Scientist: The target is pyruvate synthase, or possibly one domain of it: MYEIRIHSRGGQGGVTAAKLLALAAFRDGKHATACPFYGAERRGAPVVSFVRIDDEPIKVYSQIHEPDLVIVLDTSIMDVVDVLDGLKADGTVLLNSAHPVAGCNGTCRHVDLTGIALAQNLVIAGSPILNTPVLGALAKMGVVTLPSAEQAIREMFSDERNVKAARAAYEELKI

The starting design is an 80-residue minibinder: GEEEIEEALREFAEEYGLDPELLVEFGRVYFEYENIEQFSERHLALMEELKKIMKKLGLEYPNEIEYYQEEFLYFMRERQ

Predicted complex (target, then binder):
Amino acid sequence: MYEIRIHSRGGQGGVTAAKLLALAAFRDGKHATACPFYGAERRGAPVVSFVRIDDEPIKVYSQIHEPDLVIVLDTSIMDVVDVLDGLKADGTVLLNSAHPVAGCNGTCRHVDLTGIALAQNLVIAGSPILNTPVLGALAKMGVVTLPSAEQAIREMFSDERNVKAARAAYEELKI
Amino acid sequence: GEEEIEEALREFAEEYGLDPELLVEFGRVYFEYENIEQFSERHLALMEELKKIMKKLGLEYPNEIEYYQEEFLYFMRERQ
Repeated sequence: MYEIRIHSRGGQGGVTAAKLLALAAFRDGKHATACPFYGAERRGAPVVSFVRIDDEPIKVYSQIHEPDLVIVLDTSIMDVVDVLDGLKADGTVLLNSAHPVAGCNGTCRHVDLTGIALAQNLVIAGSPILNTPVLGALAKMGVVTLPSAEQAIREMFSDERNVKAARAAYEELKI
Repeated sequence: GEEEIEEALREFAEEYGLDPELLVEFGRVYFEYENIEQFSERHLALMEELKKIMKKLGLEYPNEIEYYQEEFLYFMRERQ
């Protein structure tokens, strides 16, 4: 079982990113679940979502305490939450950041998902929407295939900008 | 109950310029969607139904579902 924890602020697309990732994994022929946690205490509060991917049926929906992958959609969360808490020794981190972050050597990847969303005008109420560009980054990391990521985006969304944002993140992320 | 949630959805829809009965319909479909086996035939059919209701509501991508879900939570807290 591959376990993923997604850290976002409310309204940044973290819940939808979890659902998209699970759908993309399902289109790859895997079993997957998305377990979003709604109900941020206040506007813009940190929230988490969980994704499980496995070759066998999944019957677990509890919180993920020891993730294989941590995704951080807003690095300002790191000032108030230990986003690396419980990360496995061989676990990886994907950061929405144009720049590397100290303390995450070798295990941390970064990509400017915000810049990609802004370039595609993927914005609601002044906030960039990160759920489709992050899926492109995850495809580059091999979590899902790019064709299945694009299929999942097209199944859930109709606007072509979402596929373009995913492809841009796929190309921009350096492994 | 359900009637209290649906009345709150109608009030929210009016405040946010959305069709009240379409938003209530969305809420009913979304409740089943969240509580059924993920990626079953029924789950995928409900996902398509939600997309259709979203279009009727005038909500497009970048998709505003997650935004409006959070706004509704704050709306409910302020009403109480």

Where does it sit?

Colleague: Across the target's glycine-rich loop at Gly10 to Gly13, the helix from Gly14 to Arg27, the stretch from Thr33 to Val47, and patches around Ile124 and Phe157. All the structures and outcomes here are computed, not measured.

Scientist: The first round is p.Tyr33Glu, at a helix 2 residue that grazes target Lys19. Is the target predicted to be held more firmly?

Colleague: No, far less firmly in the prediction. No reliable pose emerges, and that faint original contact doesn't explain the loss.

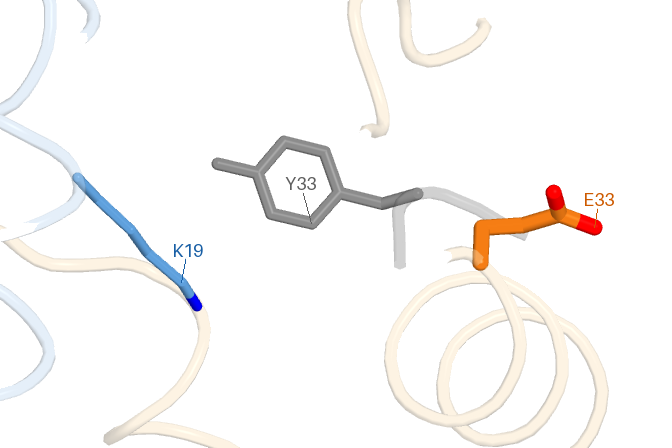
p.Tyr33Glu overlaid on the earlier pose near target Lys19, with the old side chain gray, the new one orange and target residues blue. Dashes in these pictures mark polar contacts in a single prediction; a bond that most other predictions lack is treated as absent in the text.

Scientist: Pro62, in helix 4, has no steady target contact. Does p.Pro62His outperform the best design so far?

Colleague: No, they are predicted to perform alike. The histidine rests against target Phe157, but an added contact need not bring a gain.

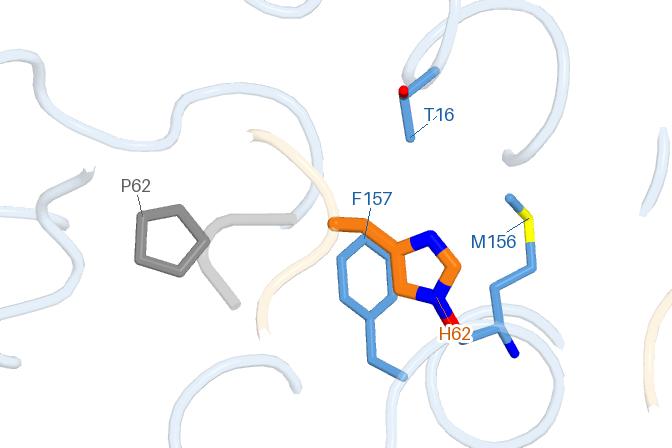
p.Pro62His near target Thr16, Met156 and Phe157, with the old binder overlaid on the new pose.

Scientist: Glu66, in helix 4, hydrogen-bonds to the target backbone from Gly14 to Thr16 and to Thr16's side chain. Is weaker binding predicted for p.Glu66Tyr?

Colleague: Yes, weaker binding is predicted. Tyrosine keeps the packing against target Gly13 and Val15 but loses the hydrogen bonds. Backbone NH groups at the start of a helix welcome a negative charge, which probably explains the preference for glutamate.

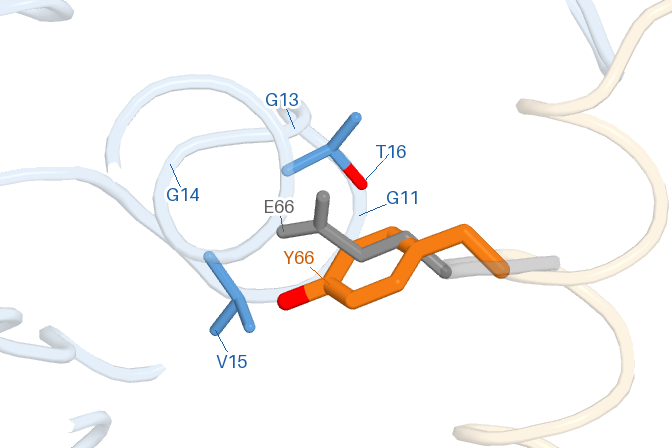
p.Glu66Tyr beside target Gly11 and Gly13 to Thr16.

Scientist: Glu64, on the same helix, lies against target Ile124. Does p.Glu64Met impair predicted binding?

Colleague: No, predicted binding is intact. Methionine also touches Ile124, so a greasier side chain seems to add nothing here.

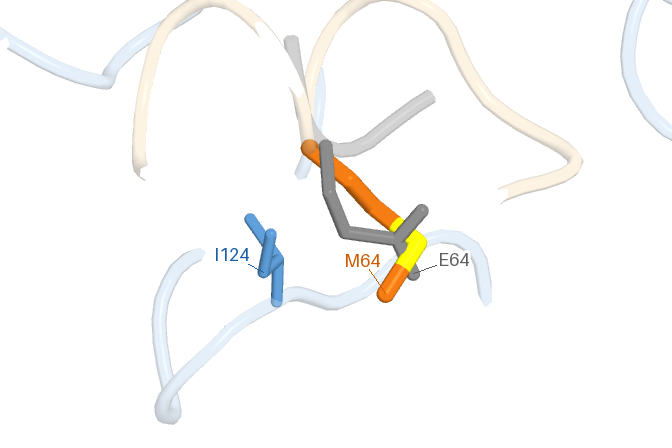
p.Glu64Met beside target Ile124.

Scientist: Phe39, in a binder loop, nestles against target Ala22, Leu23 and Phe26. What is the net effect of p.Phe39Tyr?

Colleague: A net loss in predicted binding. The packing remains, and tyrosine adds hydrogen bonds to the target backbone at Lys19 and Leu23. Perhaps these don't repay the cost of burying a hydroxyl in a nonpolar patch.

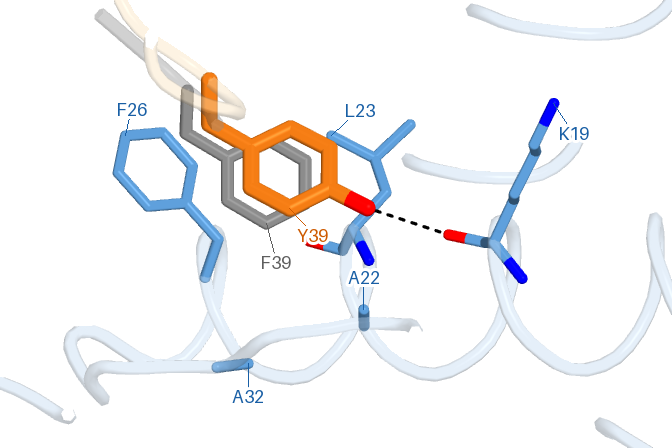
p.Phe39Tyr among target Lys19, Ala22, Leu23, Phe26 and Ala32.

Scientist: Glu70, in helix 4, touches only target Gly10. What does p.Glu70Phe do to computed affinity?

Colleague: It raises predicted affinity, making this the best design so far. The ring meets target Gly10, Gly11, Val15, Tyr38, Ala40 and Val47, and binder Leu73 now reaches Tyr38 too. The ring probably fills a largely nonpolar hollow that suited the charged glutamate poorly.

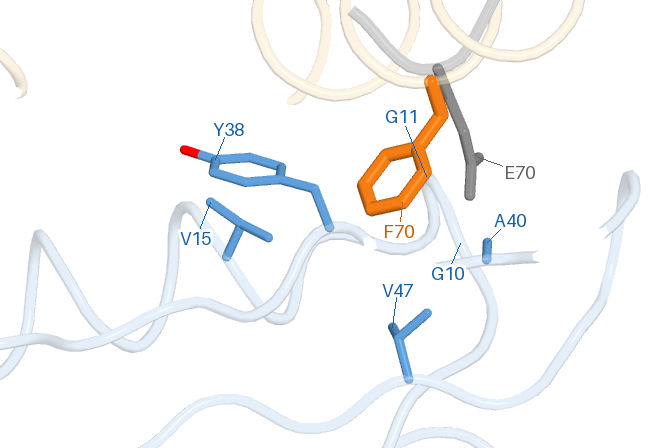
p.Glu70Phe among target Gly10, Gly11, Val15, Tyr38, Ala40 and Val47.

Scientist: With Phe70 carried forward, back to Phe39 on the target's Ala22, Leu23 and Phe26 patch. Is p.Phe39Val expected to give a firmer hold?

Colleague: No, it is predicted to be just as firm. Valine covers the same patch, and its backbone hydrogen-bonds to that of target Ala32. Taken with the tyrosine result, this suggests that being nonpolar matters more than being aromatic.

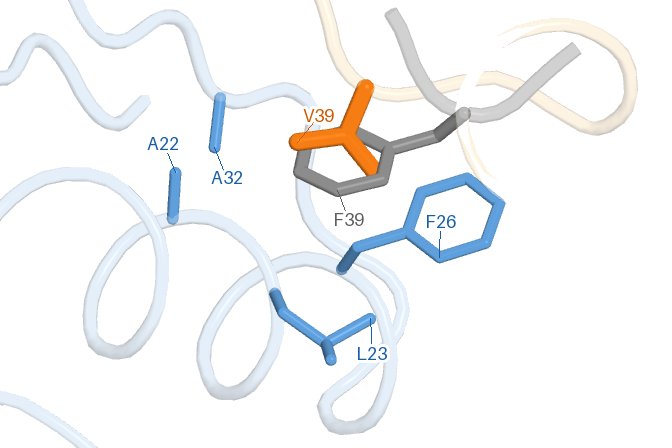
p.Phe39Val among target Ala22, Leu23, Phe26 and Ala32.

Scientist: Glu48, in helix 3, just brushes target Glu155. Does p.Glu48Asn outperform the best design so far?

Colleague: No, the two bind alike in the prediction. Asparagine has no steady target contact. Removing an acid near another acid might have helped, but the position seems too peripheral.

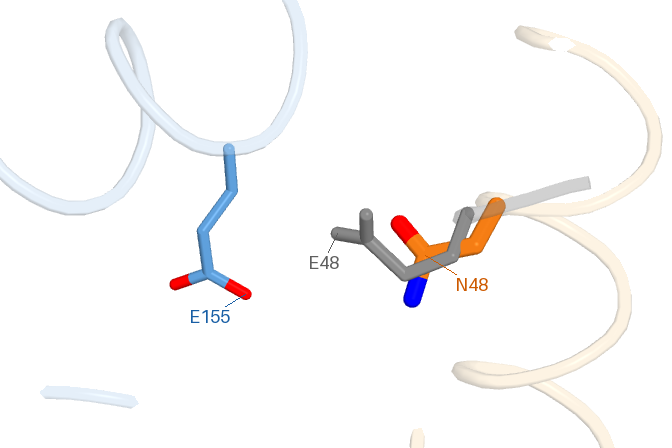
p.Glu48Asn near target Glu155.

Scientist: Glu66 now hydrogen-bonds to the target backbone from Gly13 through Thr16. Is p.Glu66Ala expected to bind less well?

Colleague: Yes, much weaker binding is predicted. Alanine only skims target Gly13 and Thr16, and binder Phe70 loses target Tyr38. Since a small residue also suffers, tyrosine's bulk is unlikely to be the whole problem.

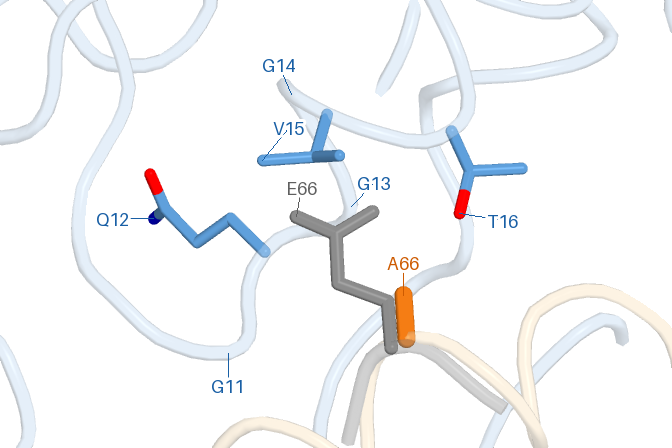
p.Glu66Ala beside target Gly11 to Thr16.

Scientist: Asn63, in helix 4, now touches target Ile129 and hydrogen-bonds to Asn131. Does p.Asn63His impair modelled binding?

Colleague: No, modelled binding is undisturbed. Histidine keeps both interactions and also reaches target Ile124 and Phe157, so there appears to be room for a ring, without any reward.

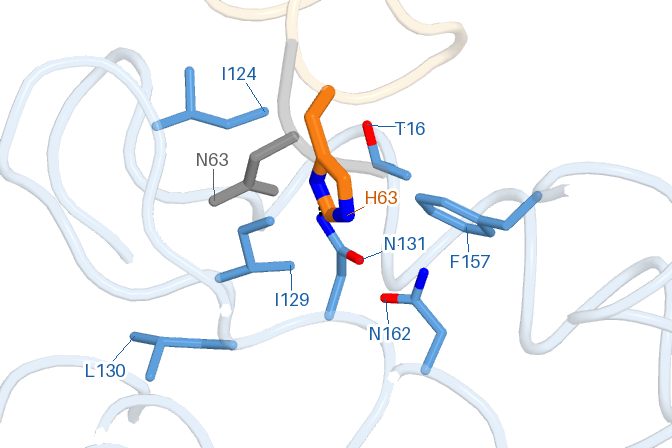
p.Asn63His among target Ile124, Ile129, Asn131 and Phe157.

Scientist: The next round is p.Glu66Leu, again at the residue bonded to target Gly13 through Thr16. What is the net effect?

Colleague: A large loss in predicted binding. Leucine finds no steady contact, the pose shifts, and binder Asn63, Tyr67 and Phe70 each give up some packing. Nonpolar bulk apparently cannot stand in for the carboxylate.

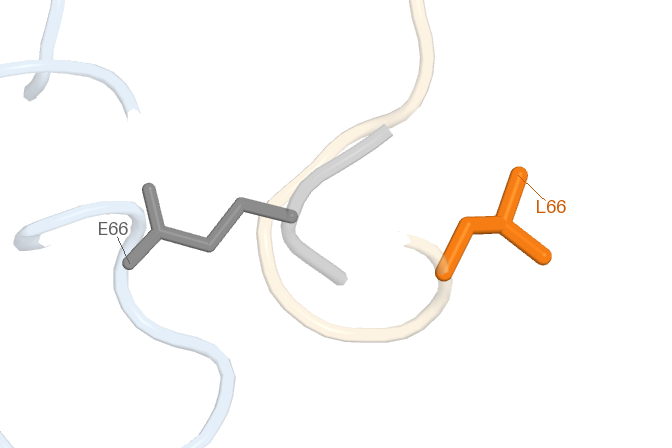
p.Glu66Leu with the old binder overlaid on the new pose, and no target residue near enough to draw.

Scientist: What does p.Asn63Leu do to computed affinity, at the residue touching target Ile129 and bonded to Asn131?

Colleague: Predicted affinity stays about the same. Leucine lies against target Ile124 and Ile129 and drops the hydrogen bond. That bond seems dispensable, or else the new packing offsets it.

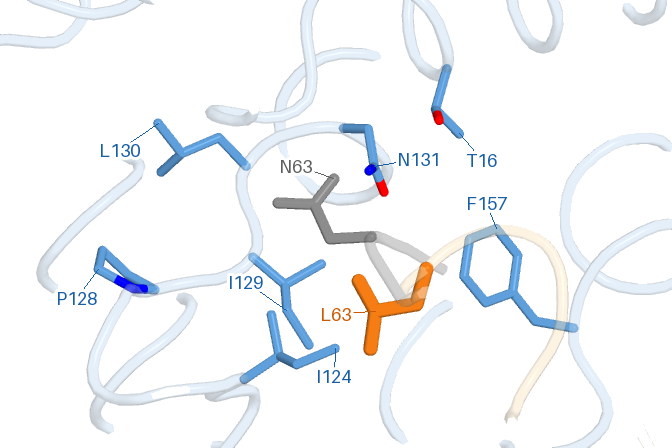
p.Asn63Leu among target Ile124, Ile129, Asn131 and Phe157.

Scientist: Is p.Glu66Pro, replacing the partner of target Gly13 through Thr16, predicted to leave the target more firmly bound?

Colleague: No, far less firmly in the prediction. Proline hardly reaches target Thr16, and binder Phe70 loses target Ala40 and Val47. Proline may strain helix 4, but the missing hydrogen bonds are the common thread at this position.

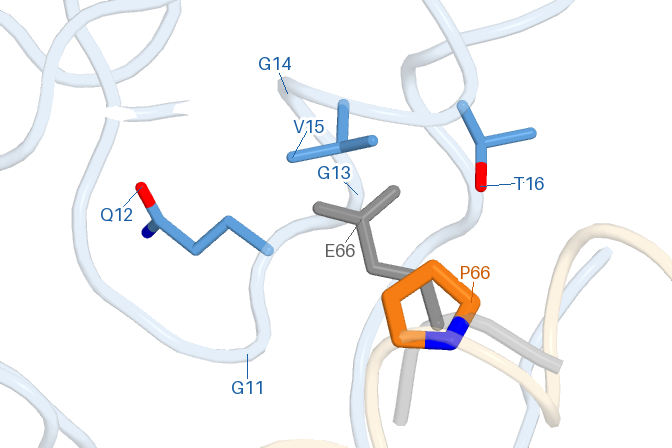
p.Glu66Pro beside target Gly11 to Thr16.

Scientist: Now p.Tyr33Glu returns, this time with Phe70 present. Tyr33 still only grazes target Lys19. Does the variant outperform the best design so far?

Colleague: No, it is predicted to underperform by a wide margin, again without a trustworthy pose. An acid near a lysine sounds attractive, but binder Glu34 already pairs with Lys19. A second negative charge might upset that arrangement, though this is a guess.

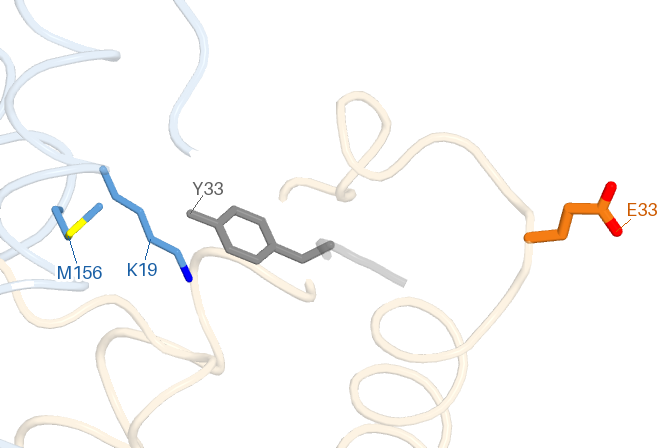
p.Tyr33Glu overlaid on the earlier pose, near target Lys19 and Met156.

Scientist: Is weaker binding expected from p.Tyr33His, at that same light contact with target Lys19?

Colleague: No, better binding is predicted, and it becomes the best design so far. His33 has no steady target contact, while binder Tyr61 gains packing on target Ile124 and Asp159 and a hydrogen bond to the latter. The benefit looks indirect. Position 33 may prefer a mostly uncharged ring to an acid, but its contacts don't explain histidine's edge over tyrosine.

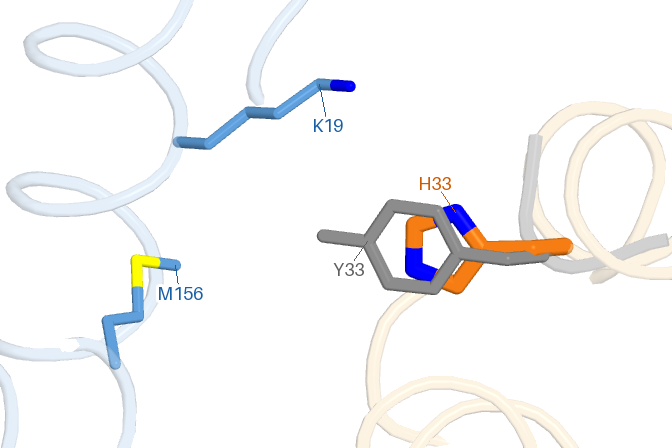
p.Tyr33His near target Lys19 and Met156.

Scientist: We now carry His33 and Phe70. Tyr30, in helix 2, hydrogen-bonds to target Lys19. Does p.Tyr30Phe impair computed binding?

Colleague: Yes, predicted binding is severely impaired, and no dependable pose remains. Only the hydroxyl is removed, so its bond to Lys19 probably helps seat the binder.

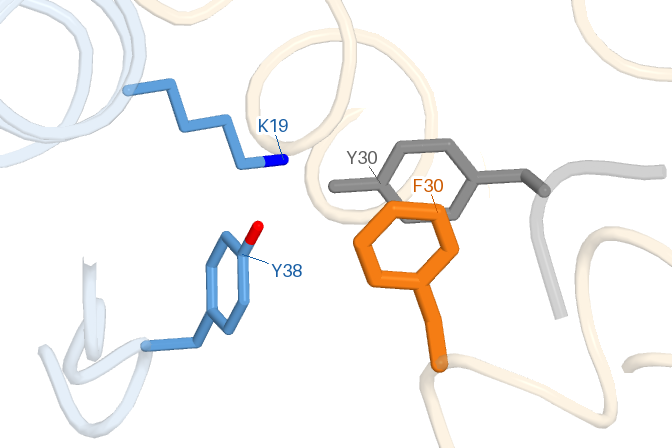
p.Tyr30Phe overlaid on the earlier pose, near target Lys19 and Tyr38.

Scientist: Glu66 still bonds to target Gly13 through Thr16. What is the net effect of p.Glu66Tyr on this newer design?

Colleague: A large predicted loss in binding. Tyrosine leans on target Val15 and Thr16 without the hydrogen bonds, and binder Tyr30 loses its bond to target Lys19. Disturbing position 66 seems to unsettle other parts of the interface.

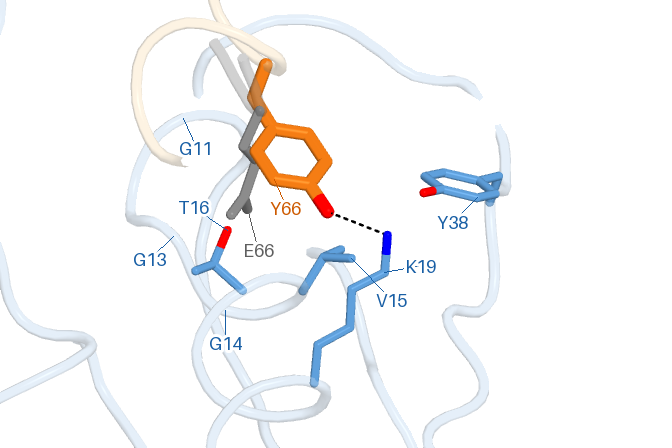
p.Glu66Tyr near target Gly13 to Thr16, Lys19 and Tyr38.

Scientist: Glu64 still lies against target Ile124. What does p.Glu64Asp do to modelled affinity?

Colleague: It raises predicted affinity, so the replacement is kept. Aspartate scarcely touches Ile124, while binder Tyr67 gains contact with it, and binder Tyr61 trades target Ile124, Ile129 and Asp159 for Met156. A shorter side chain may let its neighbors settle, which would fit the lack of gain from the long methionine.

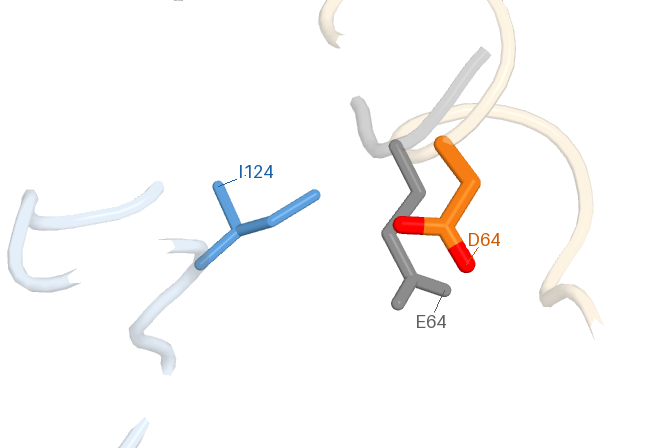
p.Glu64Asp beside target Ile124.

Scientist: Which design is best overall?

Colleague: The one with p.Tyr33His, p.Glu64Asp and p.Glu70Phe. It is predicted to bind far better than the starting design, and its interface is modelled with confidence: GEEEIEEALREFAEEYGLDPELLVEFGRVYFEHENIEQFSERHLALMEELKKIMKKLGLEYPNDIEYYQFEFLYFMRERQ

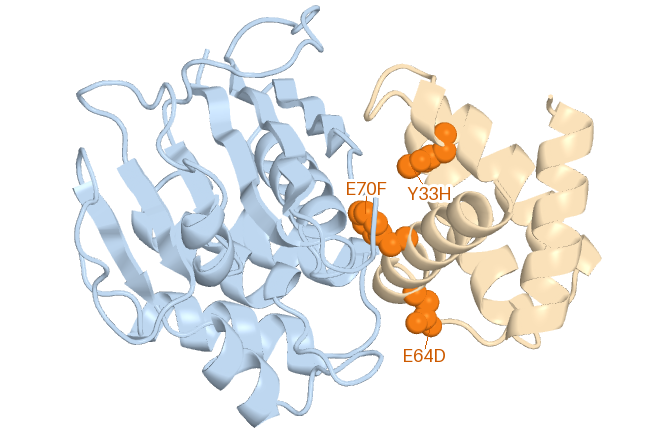
The final complex, with the target pale blue, the binder pale orange and the side chains that differ from the start as orange spheres.

Scientist: So what does this target want from a binder?

Colleague: The predictions favor glutamate at binder position 66, bonded to target Gly13 through Thr16, and phenylalanine at 70, filling the hollow by target Val15, Tyr38 and Val47. They also favor tyrosine at 30, offering its hydroxyl to target Lys19, and a nonpolar residue at 39 against target Ala22, Leu23 and Phe26.

Histidine at 33 and aspartate at 64 seem to help indirectly, while positions 48, 62 and 63 tolerate the replacements tried. Salt bridges from binder Glu34 to target Lys19 and from binder Glu71 to target Arg43 persist, as does binder Tyr74's packing on target Arg42 and Arg43, though no round tests them.

The predictions argue against giving up the carboxylate at 66, removing the hydroxyl at 30, adding one at 39, or placing glutamate at 33.